# Substitutions in a minibinder against a DUF4160 protein

The target is a DUF4160 domain-containing protein from Alphaproteobacteria.

Target sequence: MTSETEADDEFFFMANLYPQDTGLPMVVWASERGRARYDIRVKVMQSHGDRIDPYNLASVAVRPSPRLVEGHLDAGDLRLVSQWILLNEAVLIDYWENRIPTAELLARLKRLP

Starting minibinder: MEELRKLLEELLKELEGKGKITFIVPKDEETGQVAVSYAFDNHKLKSDKEVNKIMVEIEKAIKKVKSANELIKILEDLGIEVIDYYNQ

Predicted complex (target, then binder):
Amino acid sequence: MTSETEADDEFFFMANLYPQDTGLPMVVWASERGRARYDIRVKVMQSHGDRIDPYNLASVAVRPSPRLVEGHLDAGDLRLVSQWILLNEAVLIDYWENRIPTAELLARLKRLP
Amino acid sequence: MEELRKLLEELLKELEGKGKITFIVPKDEETGQVAVSYAFDNHKLKSDKEVNKIMVEIEKAIKKVKSANELIKILEDLGIEVIDYYNQ
């Protein structure tokens, strides 16, 4: 059994997205897959505003369609997050799959109207 | 290592008069893997072409760093704000 630890397994990248960036009412994290055994998720702060609290996240699956998998969001927040995920599904998946760098993700992401 | 430091210094010069960068270093609770992110206090910087060119190179250089503590030390040595959820 050999170690599979390589330089690219030590870190994975994520985008920290403020409400101003997304049109959502809370901070959202979108990331690369890293070592995750689950399919793409978006992490969502459960409090509104610019607050970052990594111990109070909800997790929303991207495919086959947006749905809450962990934590809690009221129906209105889940609806908005789901809309944002659908708007950005392709670029979120590209980032998760290590196809694009963080700067390209940030440039391609669309804000809710 | 020296490549990353030079790129970060270039970034800091480009940011003069534009804004500040903060690095965020959380840990994935399920895998223990360390994540790296950055945020600007000036949201317009996410579409700044000069800043973004430097950030692409910084990401490449960060991927060559094998230790979260080494990355954090480099950032802190340059006076860059780090929100370190990895070592809390």

Every structure and outcome here is a computed prediction, and none rests on a binding measurement.

## Q33S + K46H

What happens with serine in the binder's second strand and histidine in its second helix?

Result: Predicted binding is essentially unchanged, and the starting sequence remains the working design. Binder Gln33 lies against target Phe12, Gly34 and Arg35 and hydrogen-bonds to the Arg35 backbone; serine retains only Phe12. His46 stays beside target Asp21 and Leu106 without lysine's salt bridge to Asp21. Neither polar link appears essential, although new contacts elsewhere may compensate.

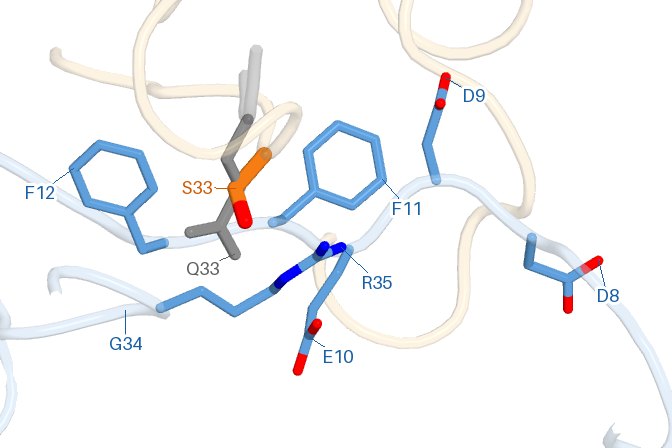
Q33S near target Phe12, Gly34 and Arg35, with the old side chain gray, the new one orange and target residues blue. Throughout, dashed lines are the polar contacts of just the one model drawn; the discussion ignores those that don't recur across predictions.

## I24L + A39M + E59R

How do two strand substitutions combine with a charge reversal in the third helix?

Result: Predicted affinity decreases sharply, and the variant is dropped. In the working design, binder Ile24 touches target Asn16, Ala39 grazes Asn16 and Tyr18, and Glu59 rests on Phe13 while hydrogen-bonding to Thr102. Arginine might disrupt that last arrangement, but the variant cannot be placed reliably on the target, so the cause stays open.

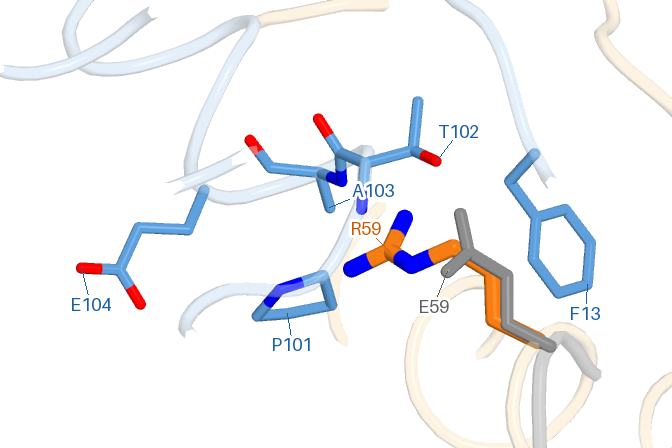
E59R near target Phe13, Pro101 and Thr102, with the variant superimposed on the earlier design's pose.

## E59D + Y85N + Q88E

What follows from shortening the acid at 59 and altering the binder's tail?

Result: The variant is predicted to bind more weakly and is set aside. Asp59 still meets target Phe13 but no longer reaches Thr102. Asn85 keeps target Pro54 and loses Ile52, which the larger tyrosine ring covered, while Glu88 lacks glutamine's hydrogen bond to target Tyr55. Any of these losses could contribute.

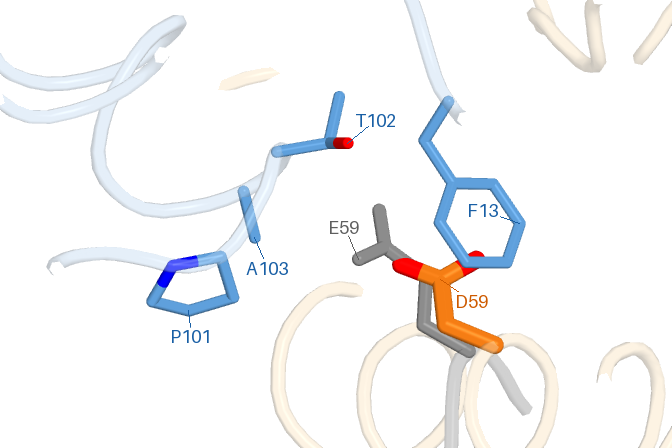
E59D beside target Phe13, Pro101, Thr102 and Ala103.

## D28T + K46Y + I62R

How does the binder respond to threonine in its first strand, and tyrosine and arginine in its helices?

Result: The modelled interface deteriorates greatly, so the working design stays. Thr28 touches target Phe12 as aspartate did, and Tyr46 keeps target Leu106 but loses Asp21. Arg62 replaces isoleucine against target Phe13. Putting a charge into this hydrophobic contact may be costly, though the variant does not isolate that effect.

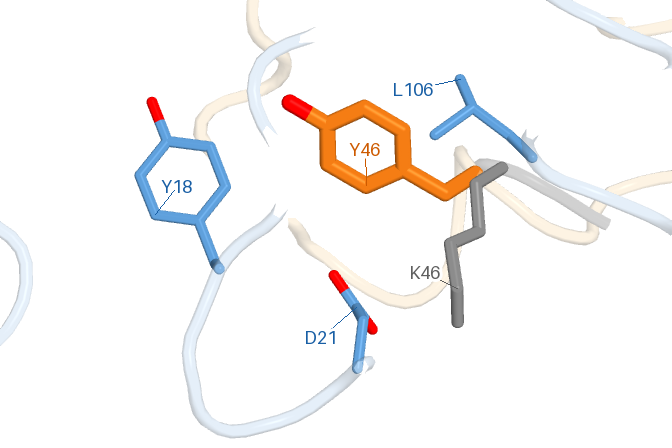
K46Y with target Tyr18, Asp21 and Leu106.

## Q33W + A35M + S67I

What do larger hydrophobic residues do in the second strand and a loop?

Result: Predicted binding is reduced, and none is kept. Trp33 adds target Glu10 and Ala36 but gives up the hydrogen bond to the Arg35 backbone. Met35 extends alanine's contacts with target Phe12 and Met14 to Trp29, while Ile67, like serine, only brushes the target. Binder Thr31, Lys46 and Glu59 each lose contact elsewhere, so the added bulk may disturb the overall fit.

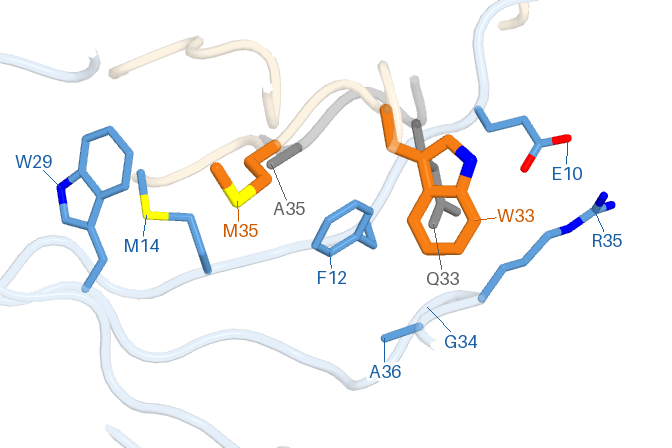
Q33W and A35M among target Glu10, Phe12, Met14, Trp29 and Arg35.

## A35Y + K63A + Y85F

What is the effect of a ring at 35, a shorter side chain at 63 and no hydroxyl at 85?

Result: Predicted affinity decreases steeply, and the variant is discarded. Tyr35 keeps target Phe12 and Met14 and reaches Ser31. Ala63 loses lysine's contact with target Phe13, and Phe85 leaves target Ile52 and Pro54, merely skimming Trp29. As with methionine, a large residue at 35 may crowd the interface, but the other losses could matter as much.

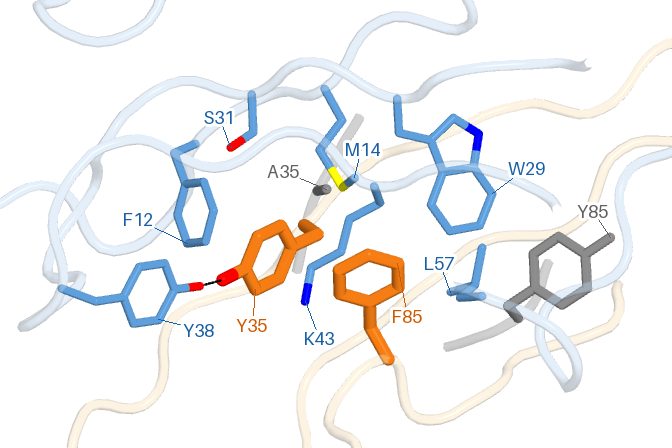
A35Y and Y85F with target Phe12, Met14, Trp29 and Ser31.

## A35G + A39F + K49P

How do glycine and phenylalanine in the second strand fare alongside proline in the third helix?

Result: Predicted affinity increases, and this variant becomes the working design. Binder Phe39 rests against target Tyr18, which alanine hardly reached; pairing aromatic rings is a plausible source of the gain. Gly35 gives up target Met14 and only grazes Phe12, and position 49 makes no lasting target contact before or after. Elsewhere, binder Lys66 gains contact with target Asp8 and a backbone hydrogen bond with Asp9. The three substitutions share the credit.

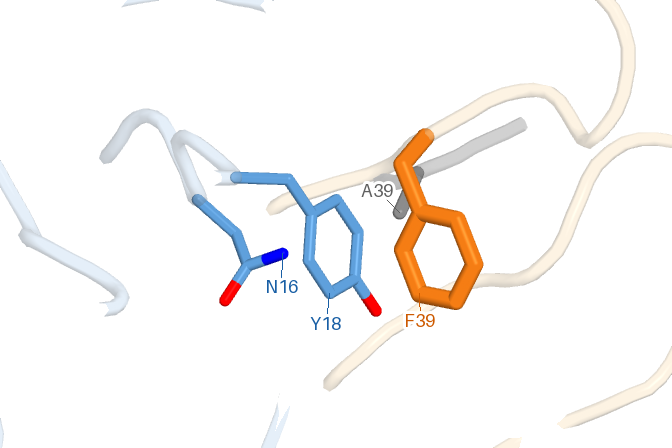
A39F beside target Asn16 and Tyr18.

## Y38N + E59S

What changes with smaller polar residues in the second strand and third helix?

Result: The modelled interface deteriorates, and both are left behind. Binder Tyr38 lies against target Thr102 and Leu106; asparagine loses both, showing only a backbone hydrogen bond to target Asn16. Ser59 keeps target Phe13 but also loses Thr102. Uncovering this target helix from two directions probably contributes.

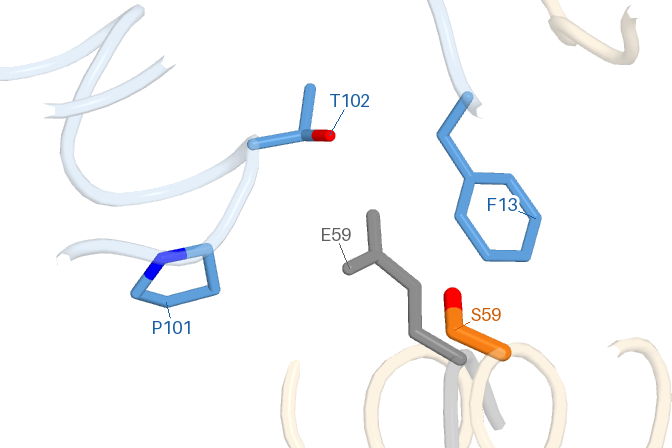
E59S near target Phe13, Pro101 and Thr102.

## V34A + V56I + E59Y

What comes of trimming a strand residue while enlarging two in the third helix?

Result: Predicted binding is reduced, so the working design stands. Ala34 keeps target Phe11 and its backbone bond with Phe12, but loses valine's Asp9 contact and backbone bond with Glu10. Ile56 meets target Pro101 as valine did. Tyr59 stays on target Phe13 and trades Thr102 for Pro101 and a hydrogen bond to Glu32. Valine favors strand geometry more than alanine, which may help explain the shortened pairing.

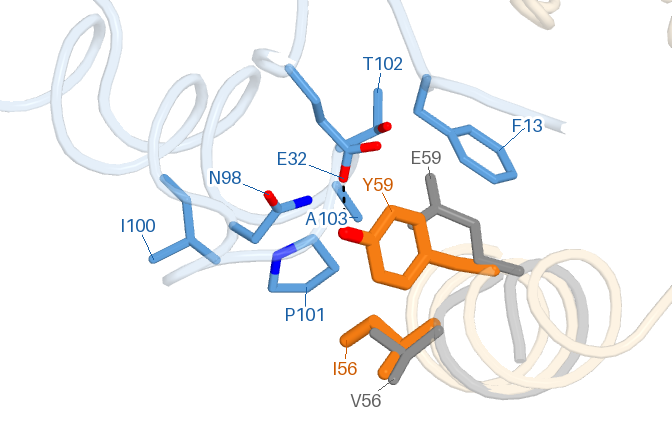
E59Y and V56I with target Phe13, Glu32, Pro101 and Thr102.

## Q33Y + I62L + Y86F

How does the binder take a ring at 33 with conservative substitutions at 62 and 86?

Result: It is predicted to bind far more weakly, and the variant is dropped. Tyr33 preserves the hydrogen bond to the target Arg35 backbone but loses Glu10. Leu62 touches target Phe13, whereas isoleucine also reached Phe11, and Phe86 loses a faint contact with target Asp9. Side-chain shape may matter at 62, though these modest changes do not clearly explain so large a decline.

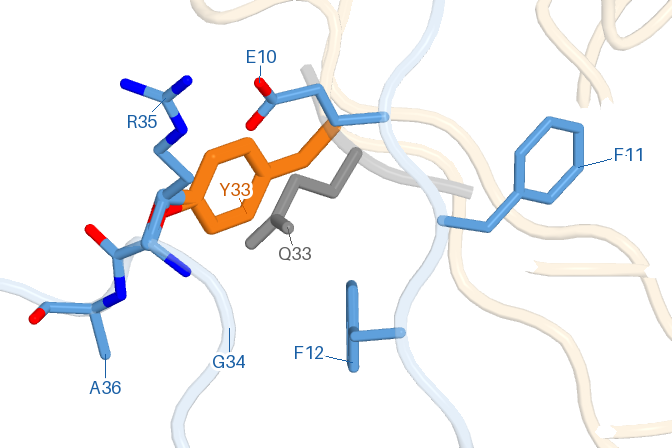
Q33Y among target Glu10, Phe12, Gly34 and Arg35.

## H43D + E59M + S67D

What happens when acids enter the second helix and a loop while another leaves the third helix?

Result: Predicted affinity holds roughly level, and the working design is retained. Asp43 loses histidine's contact with target Gln20 and hydrogen bond to Asp21, while position 67 remains peripheral. Met59 lies against target Phe13 without bonding to Thr102. That bond therefore seems dispensable here, perhaps because methionine's long, flexible chain suits the aromatic ring.

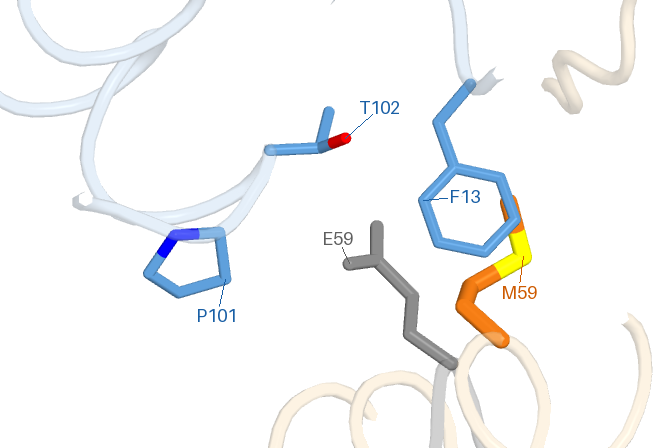
E59M beside target Phe13, Pro101 and Thr102.

## P26T + Q33V + A68F

How do branched residues in two strands combine with phenylalanine in the fourth helix?

Result: Predicted affinity decreases, and the variant is not kept. Binder Pro26 sits against target Met14 and Trp29, and the more polar threonine loses both. Val33 retains target Phe12 and Arg35 but cannot form glutamine's hydrogen bond. Phe68 only preserves the backbone bond to target Asp9. Lost hydrophobic contact at 26 is one plausible cost.

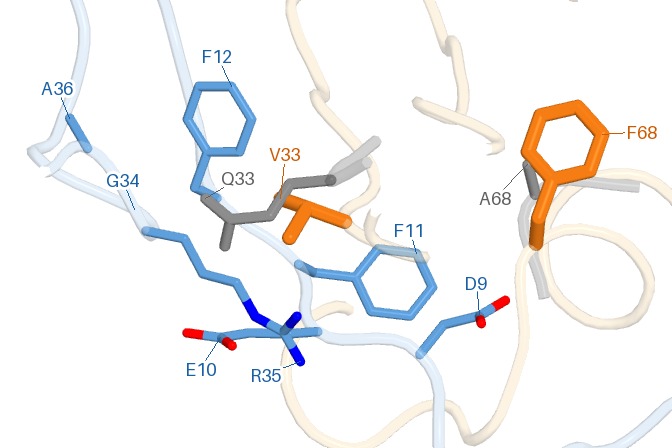
Q33V and A68F with target Asp9, Phe11, Phe12 and Arg35.

## T31S + F39Y

What follows from removing a methyl group in a loop and adding a hydroxyl in the second strand?

Result: The variant is predicted to bind more weakly and is passed over. Ser31 loosens threonine's contact with target Arg35, while Tyr39 meets target Tyr18 as phenylalanine did. Binder Lys66 also loses target Asp8. The hydroxyl may be poorly accommodated, but the contacts do not show this.

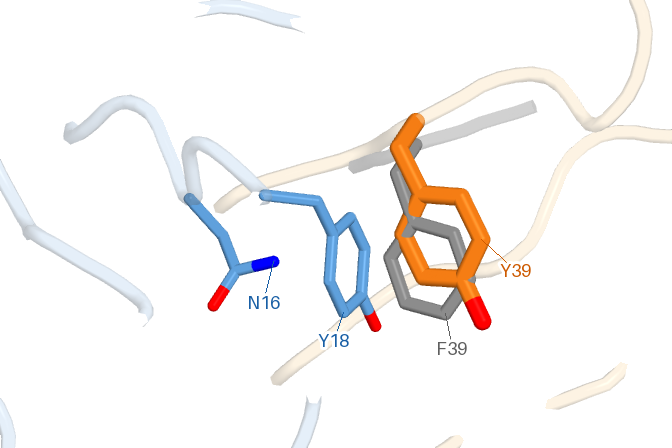
F39Y next to target Asn16 and Tyr18.

## F39M + N52Y + K66I

What do methionine in the second strand, tyrosine in the third helix and isoleucine in a loop bring?

Result: The modelled interface deteriorates, leaving the working design in place. Met39 still touches target Tyr18, and Tyr52 adds target Glu104 to asparagine's contact with Ala103. Ile66 loses target Asp8 and the backbone bond with Asp9, and binder Val34 loses its bond with target Glu10. Lysine probably suits this acidic stretch better than a hydrophobic residue.

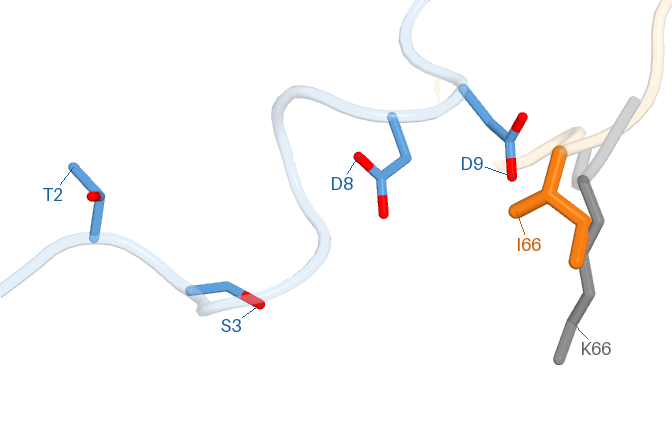
K66I near target Asp8 and Asp9.

## K46Q + Y86F

What is the effect of a neutral amide in the second helix and one less hydroxyl in the tail?

Result: Predicted binding is reduced, and neither is adopted. Gln46 keeps target Leu106 but loses the Asp21 salt bridge, and Phe86 again loses its light touch on target Asp9. Since the His46 variant tolerated losing that bridge, charge alone is an incomplete explanation. Tyr86 may matter in ways these contacts miss.

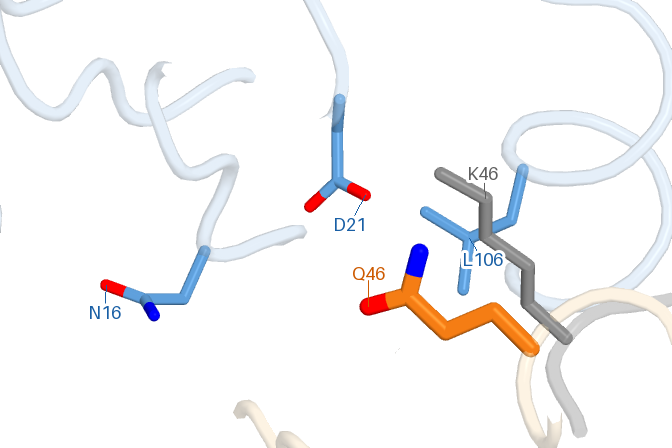
K46Q with target Asn16, Asp21 and Leu106.

## E59D + A68L + Y85F

How does aspartate at 59 fare with leucine in the fourth helix and phenylalanine in the tail?

Result: Predicted affinity decreases greatly, and the variant is discarded. Asp59 bonds to the backbone of target Thr102 and Ala103 but leaves Phe13. Leu68 gains target Phe11 and loses the backbone bond to Asp9, while binder Val34 loses its bond with target Glu10. Phe85 still covers target Ile52 and Pro54 but lacks the hydroxyl that bonded to the Ile52 backbone. Several anchors appear to loosen together.

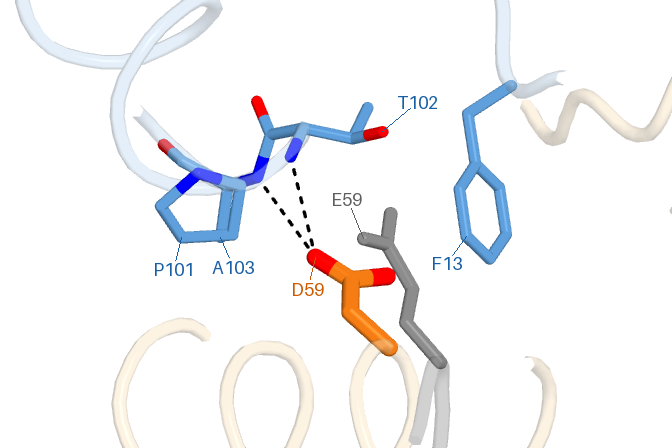
E59D among target Phe13, Pro101, Thr102 and Ala103.

## P26L + K46V

What happens with leucine in the first strand and valine in the second helix?

Result: The modelled interface improves, and this variant becomes the working design. Leu26 keeps proline's partners, target Met14 and Trp29, and may fill that hydrophobic site better while restoring a backbone NH to the strand. Val46 gives up the salt bridge to target Asp21 but keeps Leu106, a natural partner for a compact nonpolar group. Binder Ile24 shifts from target Asn16 to Ile52, and binder Ser37 and Tyr38 form new hydrogen bonds to Asn16 as Ser37 releases the target backbone. Neither substitution is tested alone.

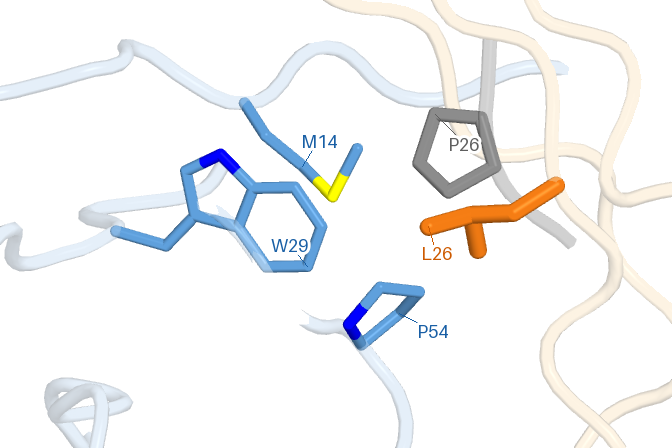
P26L beside target Met14, Trp29 and Pro54.

## The final design

The best design carries P26L + A35G + A39F + K46V + K49P. It is predicted to bind much more tightly than the starting sequence, with a confidently modelled interface.

Final sequence: MEELRKLLEELLKELEGKGKITFIVLKDEETGQVGVSYFFDNHKLVSDPEVNKIMVEIEKAIKKVKSANELIKILEDLGIEVIDYYNQ

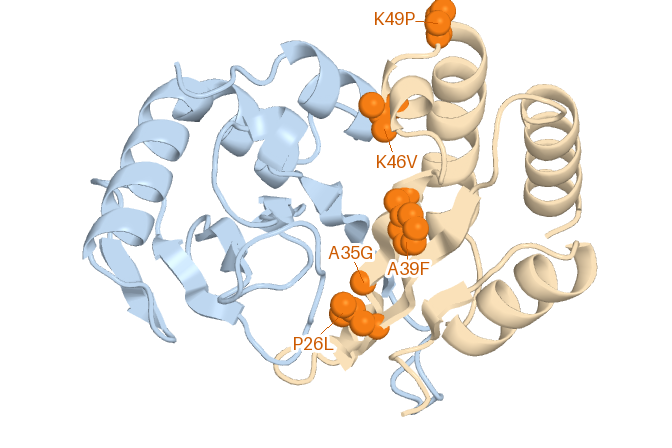
The final complex, with the target pale blue, the binder pale orange and side chains that differ from the start as orange spheres.

## What this target wants from a binder

The predictions favor a binder strand paired with target Glu10 to Met14 through the backbones of binder Val34 and Val36. Hydrophobic binder residues Val34, Val36, Ile62, Val65 and Leu71 gather around target Phe11 and Phe13.

Around that core, they favor binder Leu26 against target Met14 and Trp29, a very small residue at 35, phenylalanine at 39 near target Tyr18, and compact Val46 against target Leu106. Binder Tyr38 covers target Thr102, and Tyr85 lies by target Pro54. Among polar residues, binder Gln33 bonds to the target Arg35 backbone, Lys66 pairs with target Asp8, and Glu59 spans target Phe13 and Thr102. Serine at 33 and methionine at 59 appear tolerated.

The predictions disfavor variants with bulky residues at binder positions 33, 35 or 68, short ones at 59, or replacements for Ile62, Tyr85 or Tyr86. Because substitutions always come in groups, these preferences are inferences about each position.